Engineer: The target is a bacterial glycosyl transferase family 28 C-terminal domain-containing protein.

Target sequence: MIFMTVGTQLTFDRMVQTVDGWCESRKTNAVFGQISDPGPKGYRPAYFEWRDFIAPDEFNRRYEEADLIIAHAGMGSIISALTMAKPIVIMPRKAVLGEHRNDHQLATAEKFADRSGVYVAWNETELPGLLDRLIENPPSANGEAASAFADPQLIGTVRDFIFSDRKAG

Starting nanobody, numbered sequentially along the chain: QLQLVESGGGLVQPGGSLRLSCEASGSVYMILIMAWYRQAPGKQRELVAWIDIKGLTNYADSVKGRFTISRDNAKNTVYLQMNSLRPEDTAIYYCAALQITGGPLSSHWGKGTPVTVSS

Predicted complex (target, then binder):
Amino acid sequence: MIFMTVGTQLTFDRMVQTVDGWCESRKTNAVFGQISDPGPKGYRPAYFEWRDFIAPDEFNRRYEEADLIIAHAGMGSIISALTMAKPIVIMPRKAVLGEHRNDHQLATAEKFADRSGVYVAWNETELPGLLDRLIENPPSANGEAASAFADPQLIGTVRDFIFSDRKAG
Amino acid sequence: QLQLVESGGGLVQPGGSLRLSCEASGSVYMILIMAWYRQAPGKQRELVAWIDIKGLTNYADSVKGRFTISRDNAKNTVYLQMNSLRPEDTAIYYCAALQITGGPLSSHWGKGTPVTVSS
């Protein structure tokens, strides 16, 4: 089972369209996608089941059942996958394409690119081949590599995120 | 919106025990971390203990061996069992949580529950 999410605030048609084409070429029904509201002009997948938004209980269930996460390169998506012991494929939004206000996601992807369990597609042309490799050679999901708090650098990042607002006030 | 409500605080004699609870309600997604902080009068707020969604725990040195954090994911509740209480444990105890929402990570805080340890 593959769960794809782009977050709830912005669409990500470049990634969604690529995953849709991959589902069609593989003849797979393994993907469920939360893709935000595409609107009248946005991309609507034809080859995988999707919703614009999903309720907390369904989000939690699909995330827990997933063997692989596909996501935008948001800090929340990466930390969540690592904490939940899920392998994750990320693709960063690009400001030059109008997908985000800045290139923060590119910097985030660079920060996590070498971590076990994180797989980066730097652009849409890399994504199908990366997905093929991960389906053919699934990452180990034994849980020991996935504990967020076994990695001191990840622990520090999570602590700083939770507790930084309290230093300021 | 996620809401956190602490309970179980009160007055206790040195050497006594209390069990704090914090229940999350509202728009509850996956709560990756739940934590207890405390703030004594005239001091800065400090971490007491935290527990992640997989049950991994961490404690401040000042409470190791006396306090135990645990969580019930089905009830979205975190507990702090406080044993061998000392006057220096007197503080307002705050529950904190970090959850995913399908968007950015968000941190949330309760209003606190007071604990007084005195003879």

Analyst: However plausible they seem, the structures and binding effects discussed here are computed predictions, not measurements.

Engineer: The first round changes I to W at position 100, in the binder's CDR3. What happens?

Analyst: It ranks about level with the start, so I100 stays. Isoleucine rests against target F59 and S80, while tryptophan also reaches Y63, G76 and S77. There seems to be room for the ring, but no clear reward.

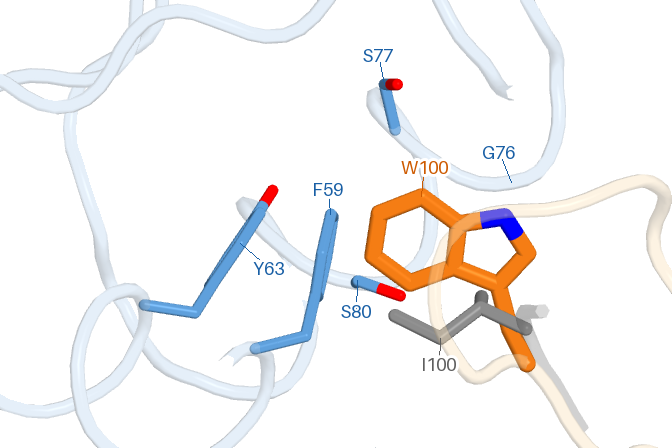
I to W at position 100, with the old side chain gray, the new one orange, and target F59, Y63, G76, S77 and S80 blue. Dashes in these pictures mark polar contacts in a single prediction; the discussion ignores those that don't recur across predictions.

Engineer: What about L to T at position 98, also in CDR3?

Analyst: This is predicted to strengthen binding and becomes the best design so far. Leucine contacts target F161 and I162, whereas threonine keeps only I162. The backbone of binder G102 gains a hydrogen bond to target H72, so the smaller residue may let the loop settle differently.

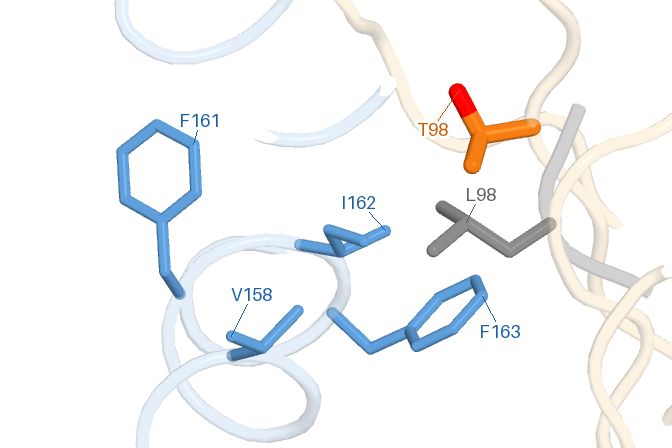
L to T at position 98, with target V158, F161, I162 and F163.

Engineer: On top of that, D to I at position 52, in CDR2?

Analyst: The design ranks far higher, and I52 is carried forward. Aspartate lies against target T83, and isoleucine adds F149. The pose shifts, costing some CDR1 contacts but bringing binder L32 to target M84 and letting binder S107 hydrogen-bond to the backbone of target I162. A hydrophobic side chain probably suits this patch better than a charge that must shed water.

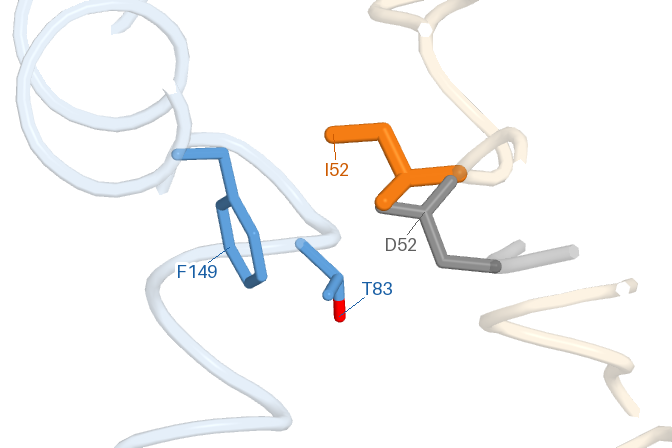
D to I at position 52, with target T83 and F149.

Engineer: How does S to E at position 106, in CDR3, fare?

Analyst: It is expected to be a stronger binder, so E106 joins T98 and I52 in the best design so far. Neither serine nor glutamate holds a lasting contact with the target. Binder M30 regains a backbone hydrogen bond to target N60, but the contacts don't show how the mutation helps.

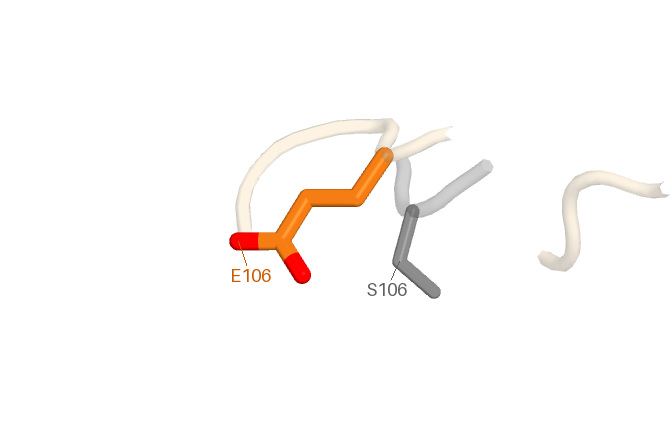
S to E at position 106, with no target residue near enough to draw.

Engineer: And A to L at position 97, at the base of CDR3?

Analyst: That ranks far lower and is dropped. Both residues merely graze target F163, yet binder M30 and I100 lose their backbone hydrogen bonds to target N60. The added bulk may disturb how the loops sit.

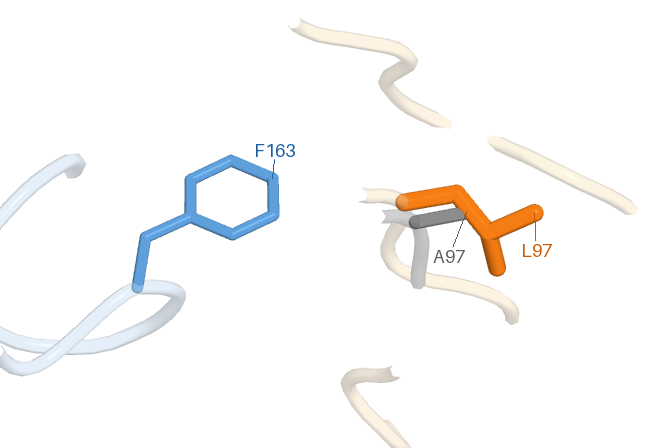
A to L at position 97, with target F163.

Engineer: What does T to D at position 101, in CDR3, do?

Analyst: It is predicted to weaken binding greatly, so T101 stays. Threonine sits against target P56, while aspartate only brushes F59, and binder I100 loses its hydrogen bond to target N60. A charged group is probably a poor partner for the nonpolar proline ring.

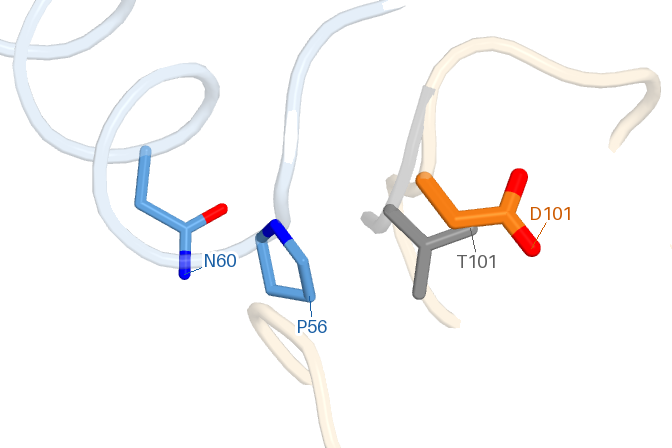
T to D at position 101, with target P56 and N60.

Engineer: And T to A at the same position?

Analyst: This also ranks far below the best design so far. Alanine has no stable target contact, and binder Y29 parts from target D57. Since a neutral replacement suffers too, the lost contact with target P56 may matter more than charge.

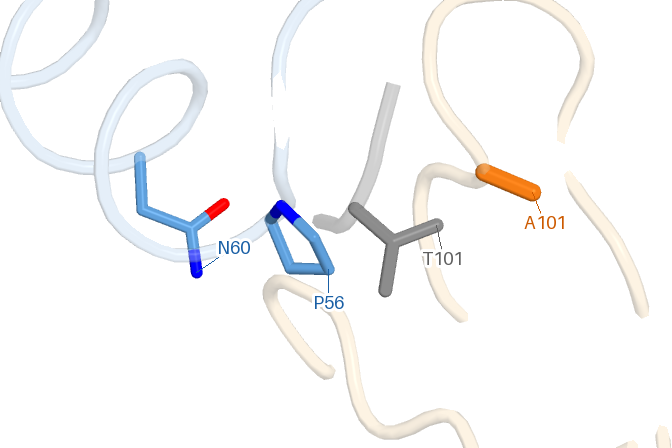
T to A at position 101, with target P56 and N60.

Engineer: In CDR1, what comes of Y to F at position 29?

Analyst: The variant is expected to be a weaker binder and is set aside. Tyrosine touches target P56 and D57, whereas phenylalanine touches P56 and F59. Binder T101 also loses target P56. The hydroxyl may help hold the ring toward the polar aspartate.

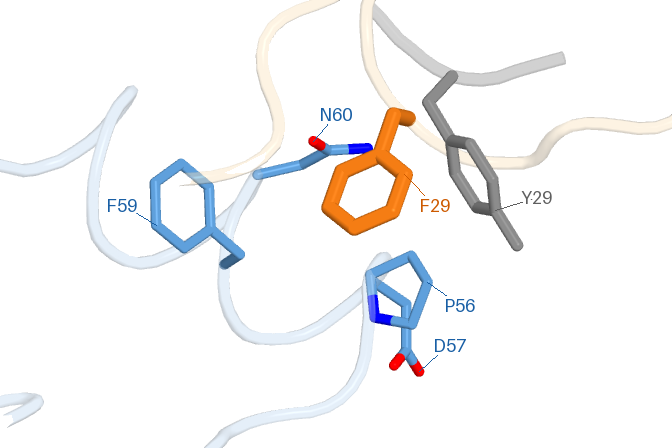
Y to F at position 29, with target P56, D57, F59 and N60.

Engineer: What about Y to E there?

Analyst: It ranks far lower, so Y29 remains. No reliable binding arrangement emerges, which leaves no new contacts to examine. Plausibly, glutamate gives up the ring's fit against target P56 and brings a like charge near D57.

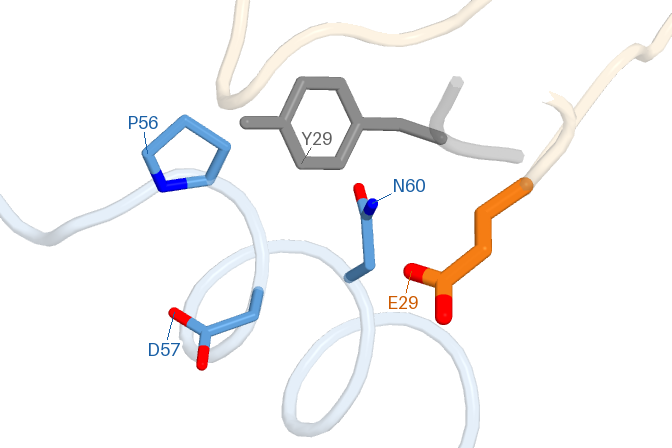
Y to E at position 29, with target P56, D57 and N60.

Engineer: This round changes T to L at position 98, restoring the starting residue. How does it compare?

Analyst: Binding is predicted to weaken sharply, and T98 is kept. Leucine meets target F161 in place of I162, the pose moves, and binder M30 loses its hydrogen bond to target N60. As the earlier comparison suggests, leucine may be too large for this spot.

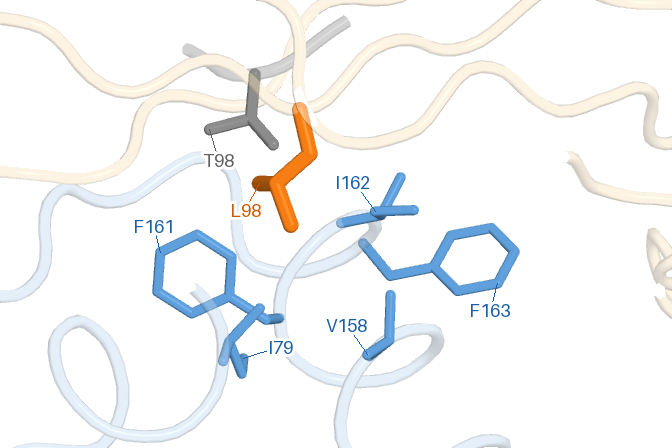
T to L at position 98, with target I79, V158, F161, I162 and F163.

Engineer: Further along CDR3, S to M at position 107?

Analyst: That ranks lower and isn't kept. Serine contacts target I162 and F163, and hydrogen-bonds to R166 and the I162 backbone. Methionine preserves the nonpolar contacts but loses those bonds, and the binder shifts. A small polar group appears to fit better here.

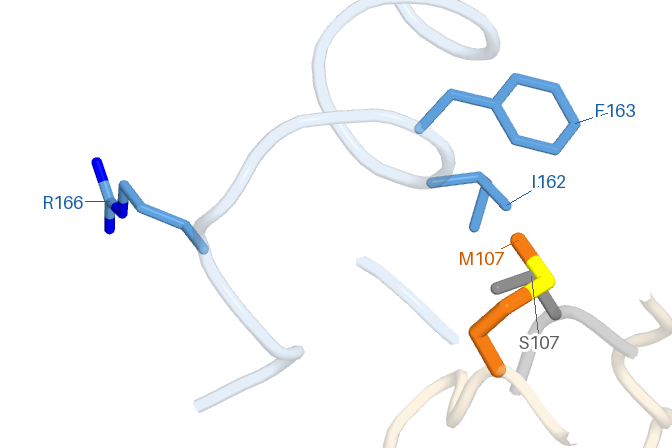
S to M at position 107, with target I162, F163 and R166.

Engineer: What happens with T to A at position 98?

Analyst: A weaker binder is expected, so threonine stays. Alanine keeps target I162 and adds F163, but binder M30 and I100 lose their hydrogen bonds to target N60. Smaller isn't simply better, and threonine's intermediate size or its hydroxyl may support the loop.

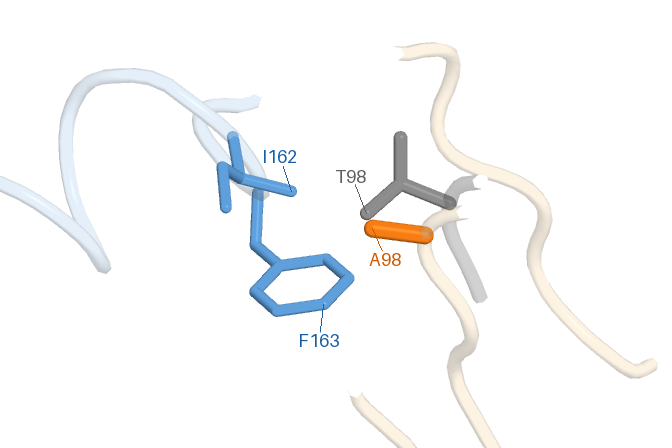
T to A at position 98, with target I162 and F163.

Engineer: And I to L at position 33, in CDR1?

Analyst: The mutation is predicted to weaken binding and is dropped. Isoleucine spans target T83 and F163, while leucine only skims V158. Neighboring binder L32 also leaves target S80 and M84. The side chains are isomers, so the position of the branch probably matters.

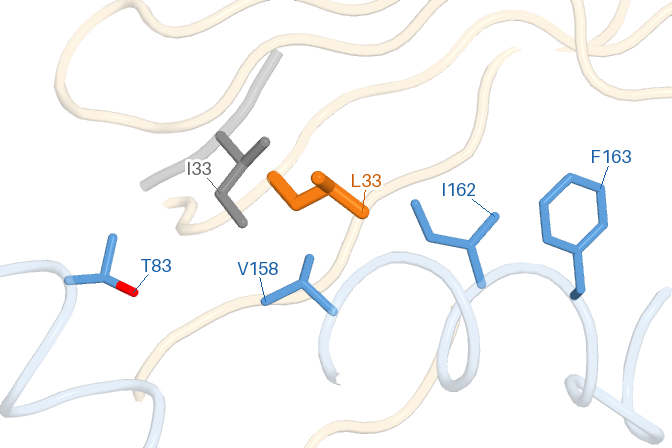
I to L at position 33, with target T83, V158, I162 and F163.

Engineer: How about S to K at position 107?

Analyst: It ranks lower than the best design so far. Lysine contacts target F161 and hydrogen-bonds to the backbone of I162 and S164, but lacks serine's bond to R166. The pose changes, and binder I33 loses target T83. Accommodating the long chain may displace other parts of the interface.

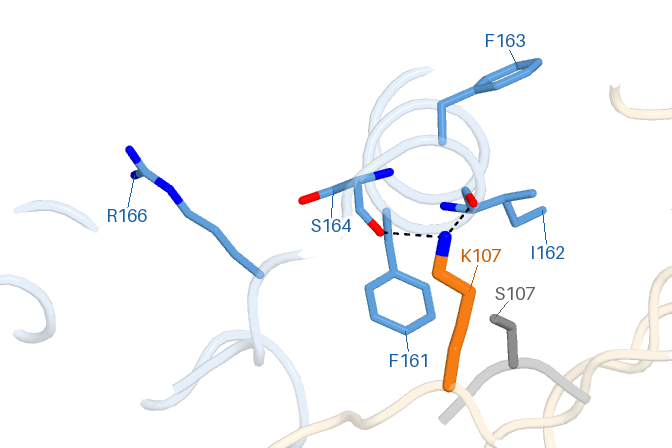
S to K at position 107, with target F161, I162, F163, S164 and R166.

Engineer: And S to I at that position?

Analyst: This is expected to be a much weaker binder, so S107 remains. Isoleucine still touches target I162, but serine's hydrogen bonds and its contact with target F163 disappear as the pose shifts. A branched, nonpolar residue seems especially awkward beside these polar groups.

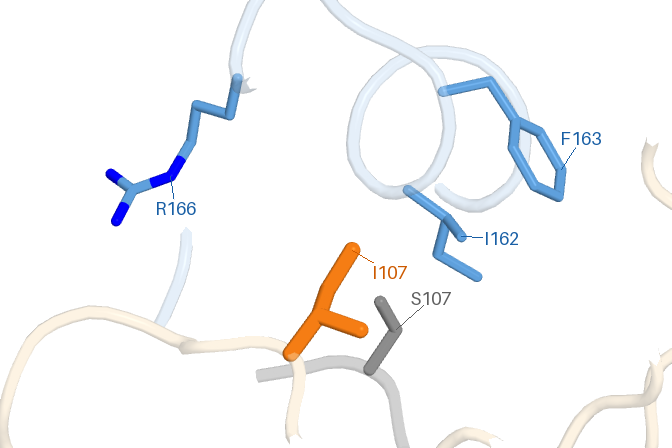
S to I at position 107, with target I162, F163 and R166.

Engineer: In CDR2, what follows from N to W at position 58?

Analyst: The design ranks far lower, and asparagine is retained. It lies against target I155, whereas tryptophan makes only glancing contact with R159. Binder Y29, I100 and T101 also lose contacts along the target helix running from P56 to N60, so the large ring may unsettle distant loops.

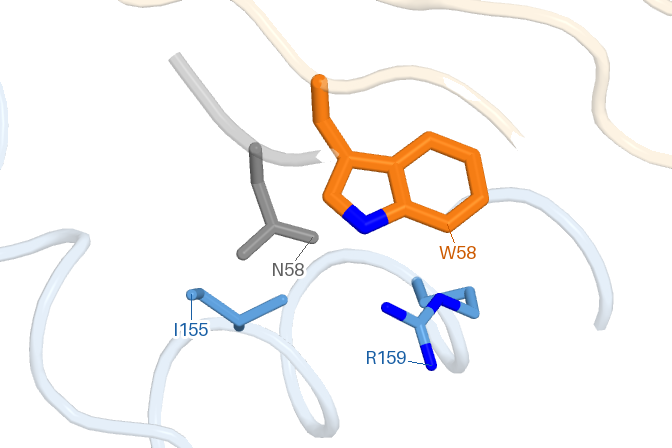
N to W at position 58, with target I155 and R159.

Engineer: What about A to I at position 97?

Analyst: It is predicted to weaken binding, so A97 stays. Like alanine, isoleucine hardly reaches target F163, while binder M30 loses its bond to target N60 and binder I100 leaves target Y63. The penalty is smaller than leucine's, but again suggests little tolerance for bulk.

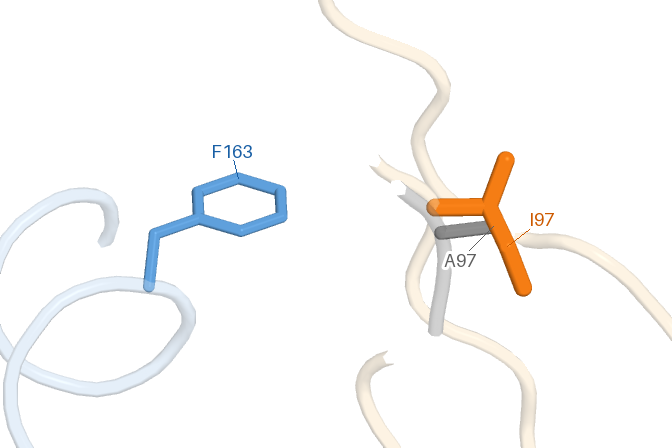
A to I at position 97, with target F163.

Engineer: And W to I at position 50, in CDR2?

Analyst: The ranking is essentially unchanged, and W50 is kept. Tryptophan covers target F149, I155, V158 and F163, while isoleucine retains only I155. Binder I33 picks up target V158, which may compensate in part, but the contacts don't fully explain the tolerance.

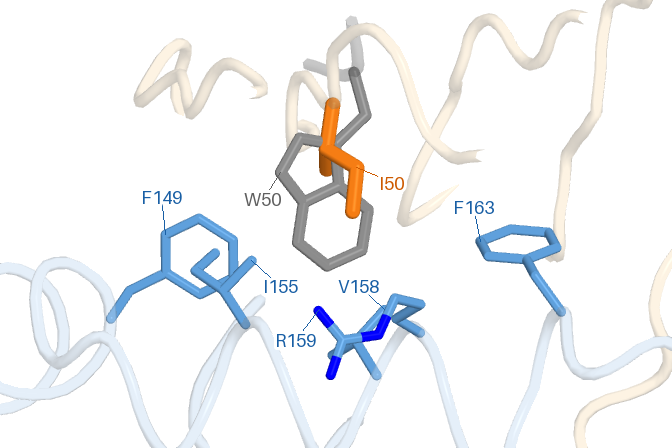
W to I at position 50, with target F149, I155, V158, R159 and F163.

Engineer: Which design is best overall?

Analyst: It combines L to T at position 98, D to I at position 52 and S to E at position 106. It ranks far higher than the start, and its interface is predicted with confidence.

Its sequence: QLQLVESGGGLVQPGGSLRLSCEASGSVYMILIMAWYRQAPGKQRELVAWIIIKGLTNYADSVKGRFTISRDNAKNTVYLQMNSLRPEDTAIYYCAATQITGGPLESHWGKGTPVTVSS

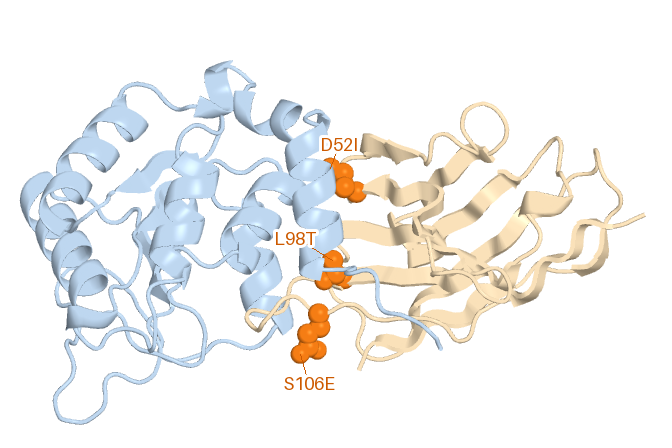
The whole final complex, with the target pale blue, the binder pale orange and the side chains that differ from the start as orange spheres.

Engineer: What does this target want from a binder?

Analyst: The predictions favor hydrophobic cover for target T83, F149 and F163, with isoleucine at binder positions 33 and 52. Around target P56, D57 and N60, they favor binder Y29 and T101, along with backbone hydrogen bonds from binder M30 and I100. Near target I162, compact hydroxyl-bearing residues do best: binder T98, and S107, which also bonds to target R166. Glutamate is preferred to serine at binder position 106, for unclear reasons.

On the binder, the predictions disfavor aspartate at 52, bulk at 58 or 97, leucine at 33, leucine or alanine at 98, long or branched residues at 107, and the replacements tried at 29 and 101. Positions 50 and 100 accept either isoleucine or tryptophan, so a broader contact surface alone does not mean stronger predicted binding.